# Fitting a helical binder to ribose-5-phosphate isomerase A

This site on ribose-5-phosphate isomerase A mixes aromatic and aliphatic side chains with lysines, carboxylates and amides. A binder must cover the nonpolar surface without stripping polar groups of water and leaving them unpaired.

Target sequence: MNQEFAKKNAAKEAVKFVEHGMTVGLGTGSTASIAVDLLGNKLSENFQITGMPTSIETKKQAEKWGMDLIGIEDRDSIDIAIDGADEVSPSLDLIKGLGGALLREKKVGRKAKELIIIVDETKIVERLGVGPLPVEVGTENHDSIAREIEKQGCQAKLRTEESGDVFVTDNKNYIYHCHFPEGIKNPEEMDVRLLNIDGVKDTGLFVNMATKVIIGKEKSIEIWE

Starting minibinder, 84 residues: MTESEKRLALLSQRLAANIEFFRVEREMFIEVAEELLDQLRNPDETPPEDILETIDWFKENQEYLMEVRGNLMAIAELVREELQ

Predicted starting complex, target first:
């Protein structure tokens, strides 16, 4: 009950920034899903939006509401995106992508004039890297790529399905979950170092992207900007 | 399918989404009402300021629940318009 109220409170506040006629990035995950439903419920003659979903799952959810949708490549810029995060630091840097859609989430977030992040308090950390950092890599020589990733100060574990099969992204890549024993001291520097490794496609580090973070609490919200 | 049949199918899909959304929001309202009752039944464990905060929640959320119900009724009116 407490965590669901917190997520809903964050989502309720975020949707207040959405105006009639906007193109809206639709995030993926339990908190972002609430915002999609709130926006769907608001649809009327006087409130229409165009959604840009970050996943097939989110697209199907928005379709149930009859929301007008476009693909990620249909626009170079959108008005706003509302998404969750796995971790948020006081500098508004994020870890995202544990759901497996980090490339799509980053593409939509980069296109948004405003990226509003909605989370409950459990996602707030002093330093990023309490949990794993997802890093998307190509499949060829992925073991060698992982060894280069580990040189950056982490233990890289290949993500698998519950079946034991290797998880494959919508982009036909693998994901390594990277565990940093002391966290990530400088997210921007780490992102650059990881991206310079041949075969790394992108990381779950979202640096200098969020314009607001709305932190839901059971009976209130807090906004970081 | 005829164009009218396509529009009714879409309205049915939207109605289903709105019913489920209203069910969830109604249950949340009921859960908070049950919390208030539990607070009143356990006065040794509940400071008065917590009870007042729970009551304030109802005041802040009553219009929201009415809007959610209203959106459901708006879908029903669209169905009526399609059949006429």

All structures and effects on binding described here come from computation, not experiment. Each variant is compared with the parent, the best design so far.

## The ends of the interface and the target's F5 patch

What does L78K do, near the end of the binder's second helix?

Result: Predicted binding is stronger. Leucine has no steady partner, whereas lysine forms a salt bridge with target E45, a plausible source of the gain. The replacement is carried forward.

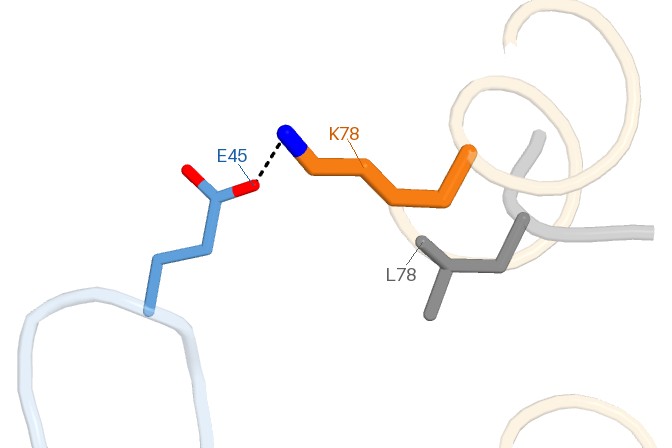
L78K beside target E45, with the old side chain gray, the new one orange and the target blue. Dashes in these pictures mark polar contacts in a single prediction; a bond that most other predictions lack is treated as absent in the text.

What follows from shortening an acid and shrinking a ring with E25D/W57F?

Result: Predicted affinity is lower. Binder D25 keeps the salt bridge to target K8 and adds K12, but F57 retains only K219 of tryptophan's target partners, losing F5 and E218. The pose also shifts, so lost packing is only one possible cause.

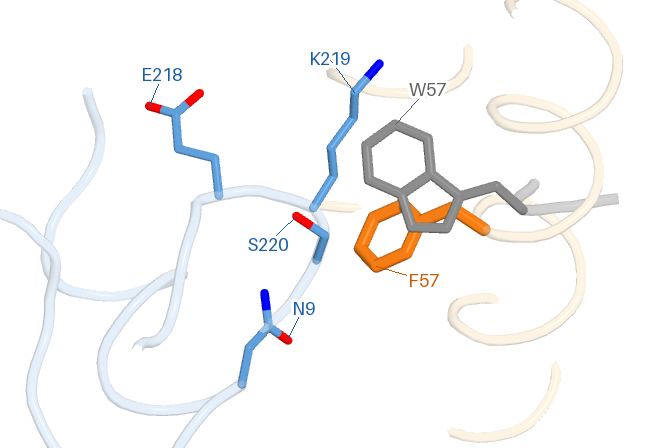
W57F near target E218 and K219, with the parent laid onto the new pose.

How about T54W/W57Y?

Result: This variant is predicted to bind better and becomes the parent. Binder position 54 trades a hydrogen bond to target K219 for packing against F5, E218 and K219. Y57 still covers target F5 and K219 and adds a hydrogen bond to N9. Either replacement could be responsible.

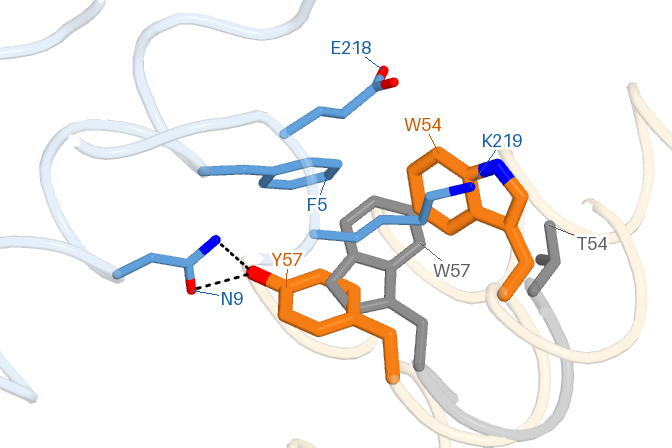
T54W/W57Y among target F5, N9, E218 and K219.

## The central helical face

What happens with Y64Q/V68I?

Result: Predicted binding is much weaker. Binder Y64 lies against target K12 and L38, while glutamine only grazes the surface. Position 68 merely brushes target N41 before and after, so losing the ring is the likelier cause.

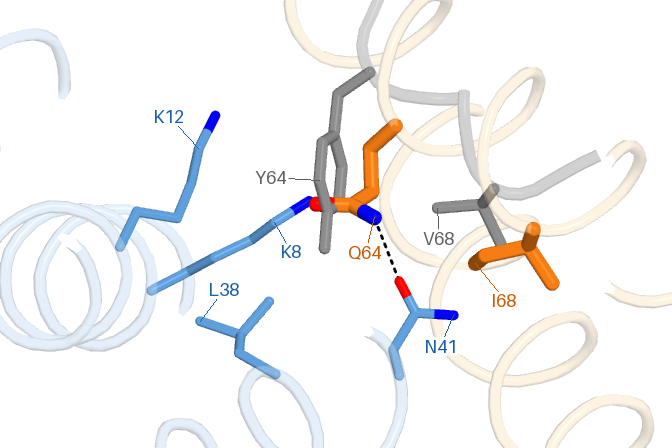
Y64Q/V68I facing target K12, L38 and N41.

And a charge reversal paired with a smaller side chain, E25K/V68A?

Result: Predicted affinity is far lower, and no reliable complex emerges. In the parent, E25 pairs with target K8, while V68 hardly reaches target N41. Turning that attraction into repulsion probably matters most.

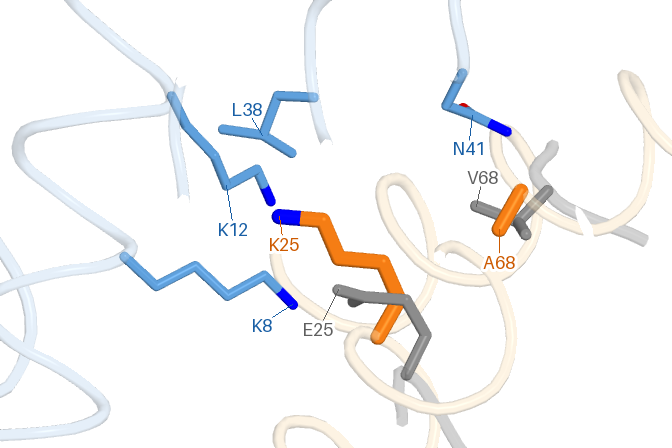
E25K/V68A laid onto the parent's pose, near target K8 and N41.

What do two tryptophans, F21W/E31W, bring?

Result: The variant is predicted to bind far worse, and its placement is uncertain. The parent's F21 nestles among target D37, L38, N41 and W65, and its E31 rests on target F5. Added bulk could disturb either spot.

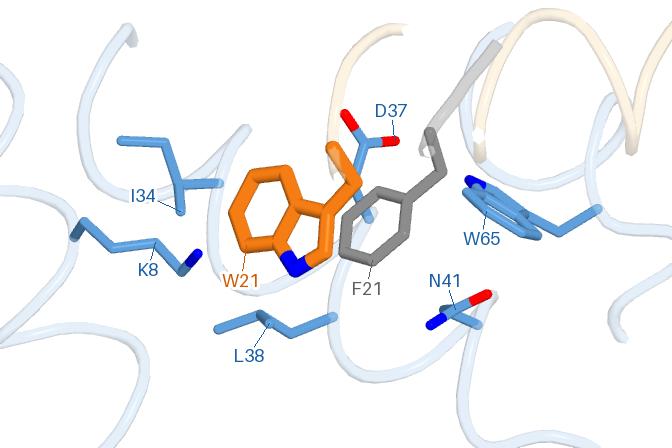
F21W among target D37, L38, N41 and W65.

Suppose one helix gains a tyrosine and the other loses one, as in E31Y/Y64Q?

Result: Predicted binding is far weaker, with no dependable pose. Both variants containing Y64Q fare badly, suggesting that the ring against target K12 and L38 matters, though Y31 may also fit poorly beside target F5.

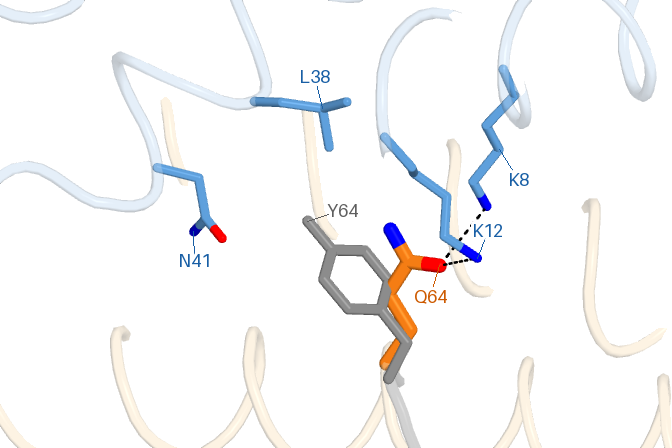
Y64Q near target K12 and L38.

How does the site receive two new charges, Q13E/M28R?

Result: Predicted affinity is much lower. Binder position 13 loses its hydrogen bond to the backbone of target E63. Arginine replaces a methionine lying on target E4 and F5; it hydrogen-bonds to target N9 but brings positive charge close to K8. Both replacements plausibly cost something.

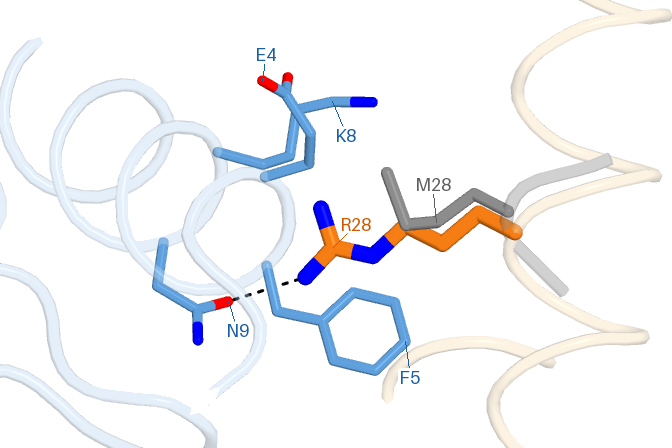
M28R beside target E4, F5, K8 and N9.

## The surfaces around target W65 and K219

What comes of enlarging one side chain and shrinking another with A17I/W54T?

Result: Predicted binding is much weaker, and the binder cannot be placed with confidence. Its A17 sits against target W65, where branched isoleucine may not fit. T54 gives up the tryptophan ring, but earlier parents dock with threonine there, making A17I the stronger suspect.

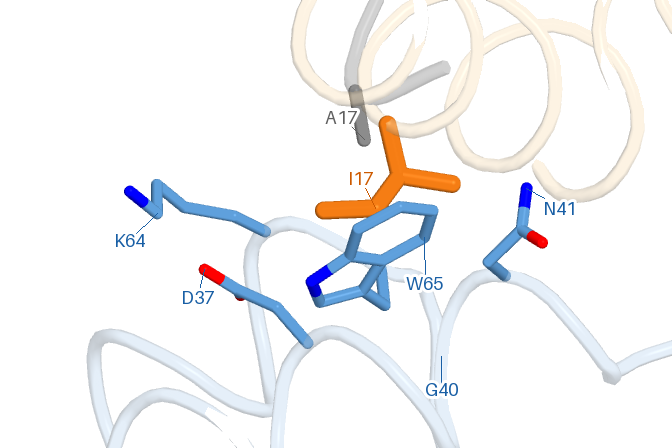
A17I laid onto the parent's pose, near target K64 and W65.

What if two nonpolar residues turn polar, in L10N/F21T?

Result: This pair is predicted to bind far worse, without a trustworthy pose. In the parent, L10 touches target G66 and F21 spans the surface around target L38 and W65. Threonine is probably too small to substitute, although its effect is not isolated.

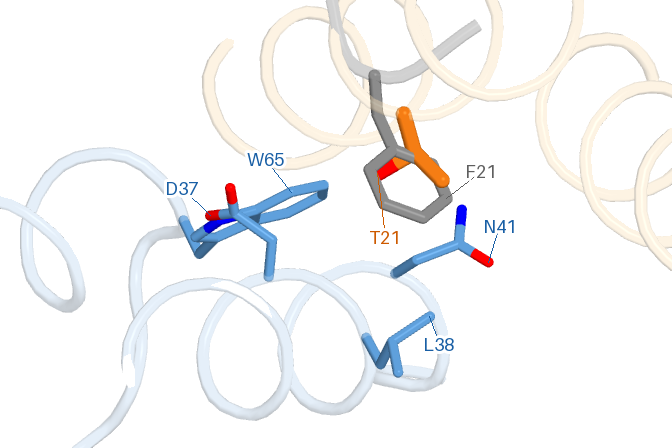
F21T laid onto the parent's pose, facing target L38 and W65.

How does L10M/R14P fare?

Result: Predicted affinity is far lower, and the docking is uncertain. Binder R14 lies on target L43 and hydrogen-bonds to the backbone of W65 and G66. Proline cannot donate such bonds and tends to break helices, which likely outweighs a methionine beside target G66.

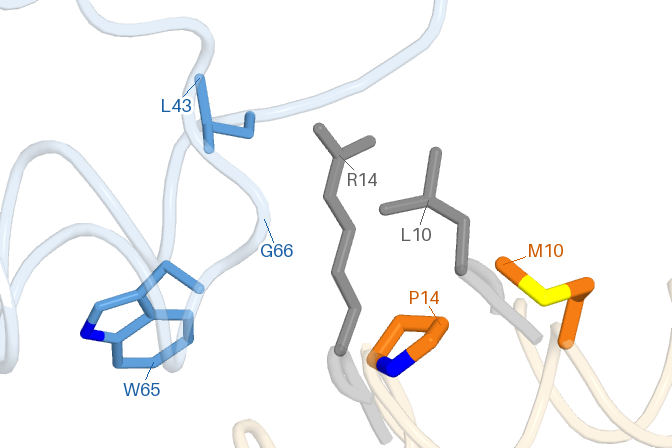
L10M/R14P beside target L43, W65 and G66.

What about R23L/W54S?

Result: Predicted binding is about the same, so the parent stays. Binder position 23 has no steady target contact either way. Serine exchanges tryptophan's broad packing for a hydrogen bond to target K219, suggesting that a large ring is optional at 54.

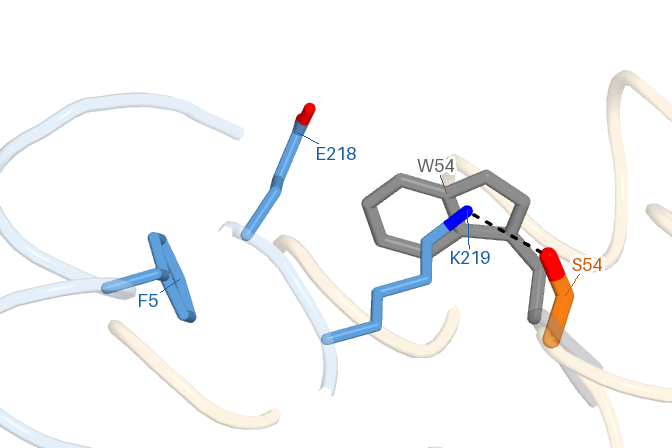
W54S near target F5, E218 and K219.

Where does N18D/F21W land?

Result: Predicted affinity is essentially unchanged, and neither replacement is kept. Binder D18 preserves the hydrogen bond to target N41, and W21 has the same neighbours as phenylalanine. Since tryptophan can fit here, E31W looks the likelier problem in F21W/E31W.

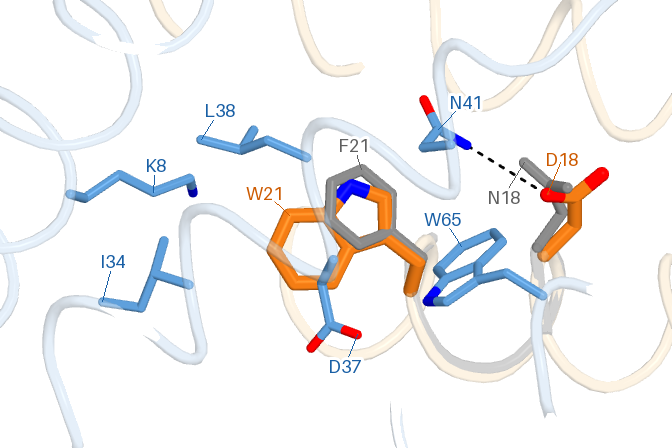
N18D/F21W among target D37, L38, N41 and W65.

What does a little more volume do, in A17T/V32M?

Result: Predicted binding is much weaker. Binder T17 still meets target W65 and adds a hydrogen bond to the K64 backbone, while M32 touches target F5 as valine does. However, binder L10 and R14 lose contacts with the target's loops. Extra bulk may push them away.

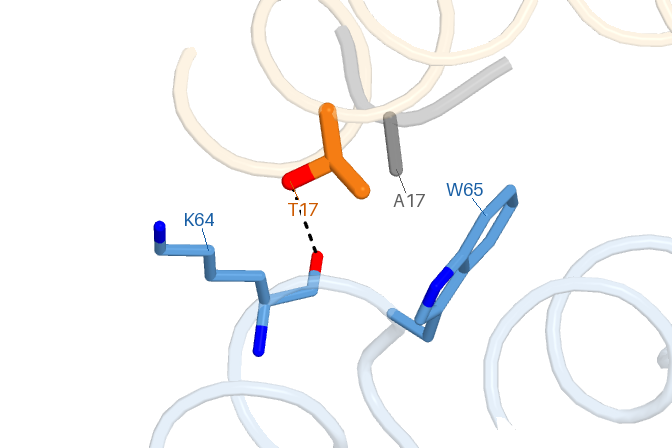
A17T against target K64 and W65.

And two replacements that preserve charge, R14K/E31D?

Result: The variant is predicted to bind worse. Binder D31 stays on target F5, but K14 only skims target W65, losing arginine's backbone hydrogen bonds and its packing on L43. Arginine's branched set of donors seems to offer more than charge alone.

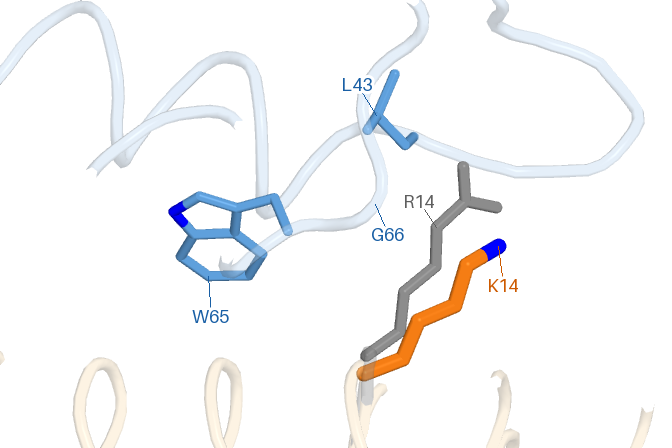
R14K near target L43, W65 and G66.

## The surface around target L38 and N41

What happens when N18Q/Y64F lengthens an amide and removes a hydroxyl?

Result: Predicted affinity is higher, and both replacements are kept. Binder Q18 retains the contacts with target N41 and W65, and F64 those with target K12 and L38. Binder R14 rearranges to hydrogen-bond to the target's L43 backbone and lie on W65. These contacts do not clearly explain the gain.

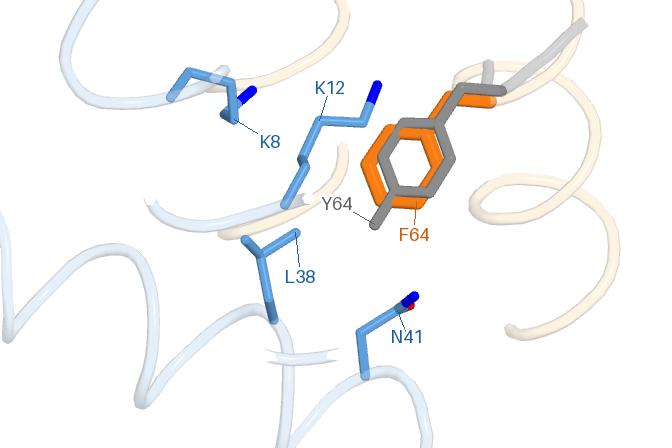
Y64F facing target K12 and L38.

## The whole interface

The best design carries N18Q/T54W/W57Y/Y64F/L78K and is predicted to bind far better than the start, with a confidently modelled interface.

Its sequence: MTESEKRLALLSQRLAAQIEFFRVEREMFIEVAEELLDQLRNPDETPPEDILEWIDYFKENQEFLMEVRGNLMAIAEKVREELQ

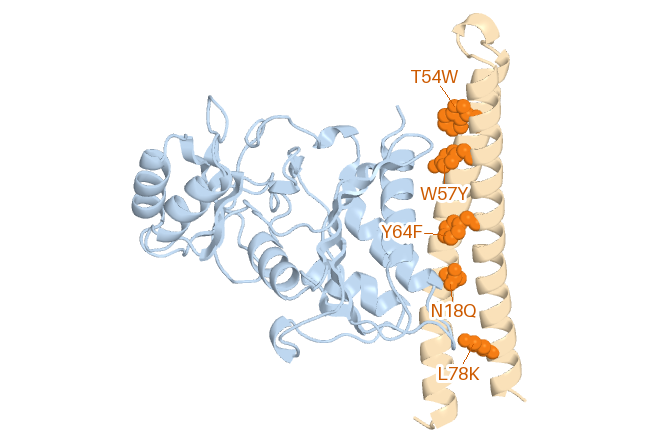
The final complex, with the target pale blue, the binder pale orange and side chains that differ from the start as orange spheres.

On the binder's first helix, the predictions favor a small A17 against target W65, an aromatic ring at 21, and a hydrogen-bonding group at 18 for target N41. They also favor Q13 and R14 as partners for the target's backbone, and an acid at 25 facing target K8.

On the second helix, they favor a ring at 64 over target K12 and L38, with no need for a hydroxyl, and tyrosine at 57 by target F5 and N9. Position 54 appears more permissive. Lysine is favored at 78, although its salt bridge is not among the final modelled contacts.

Most replacements come in pairs, so the cautions are inferences: avoid extra bulk at binder position 17, large rings at 31, proline or lysine at 14, loss of the rings at 21 and 64, and positive charge near target K8.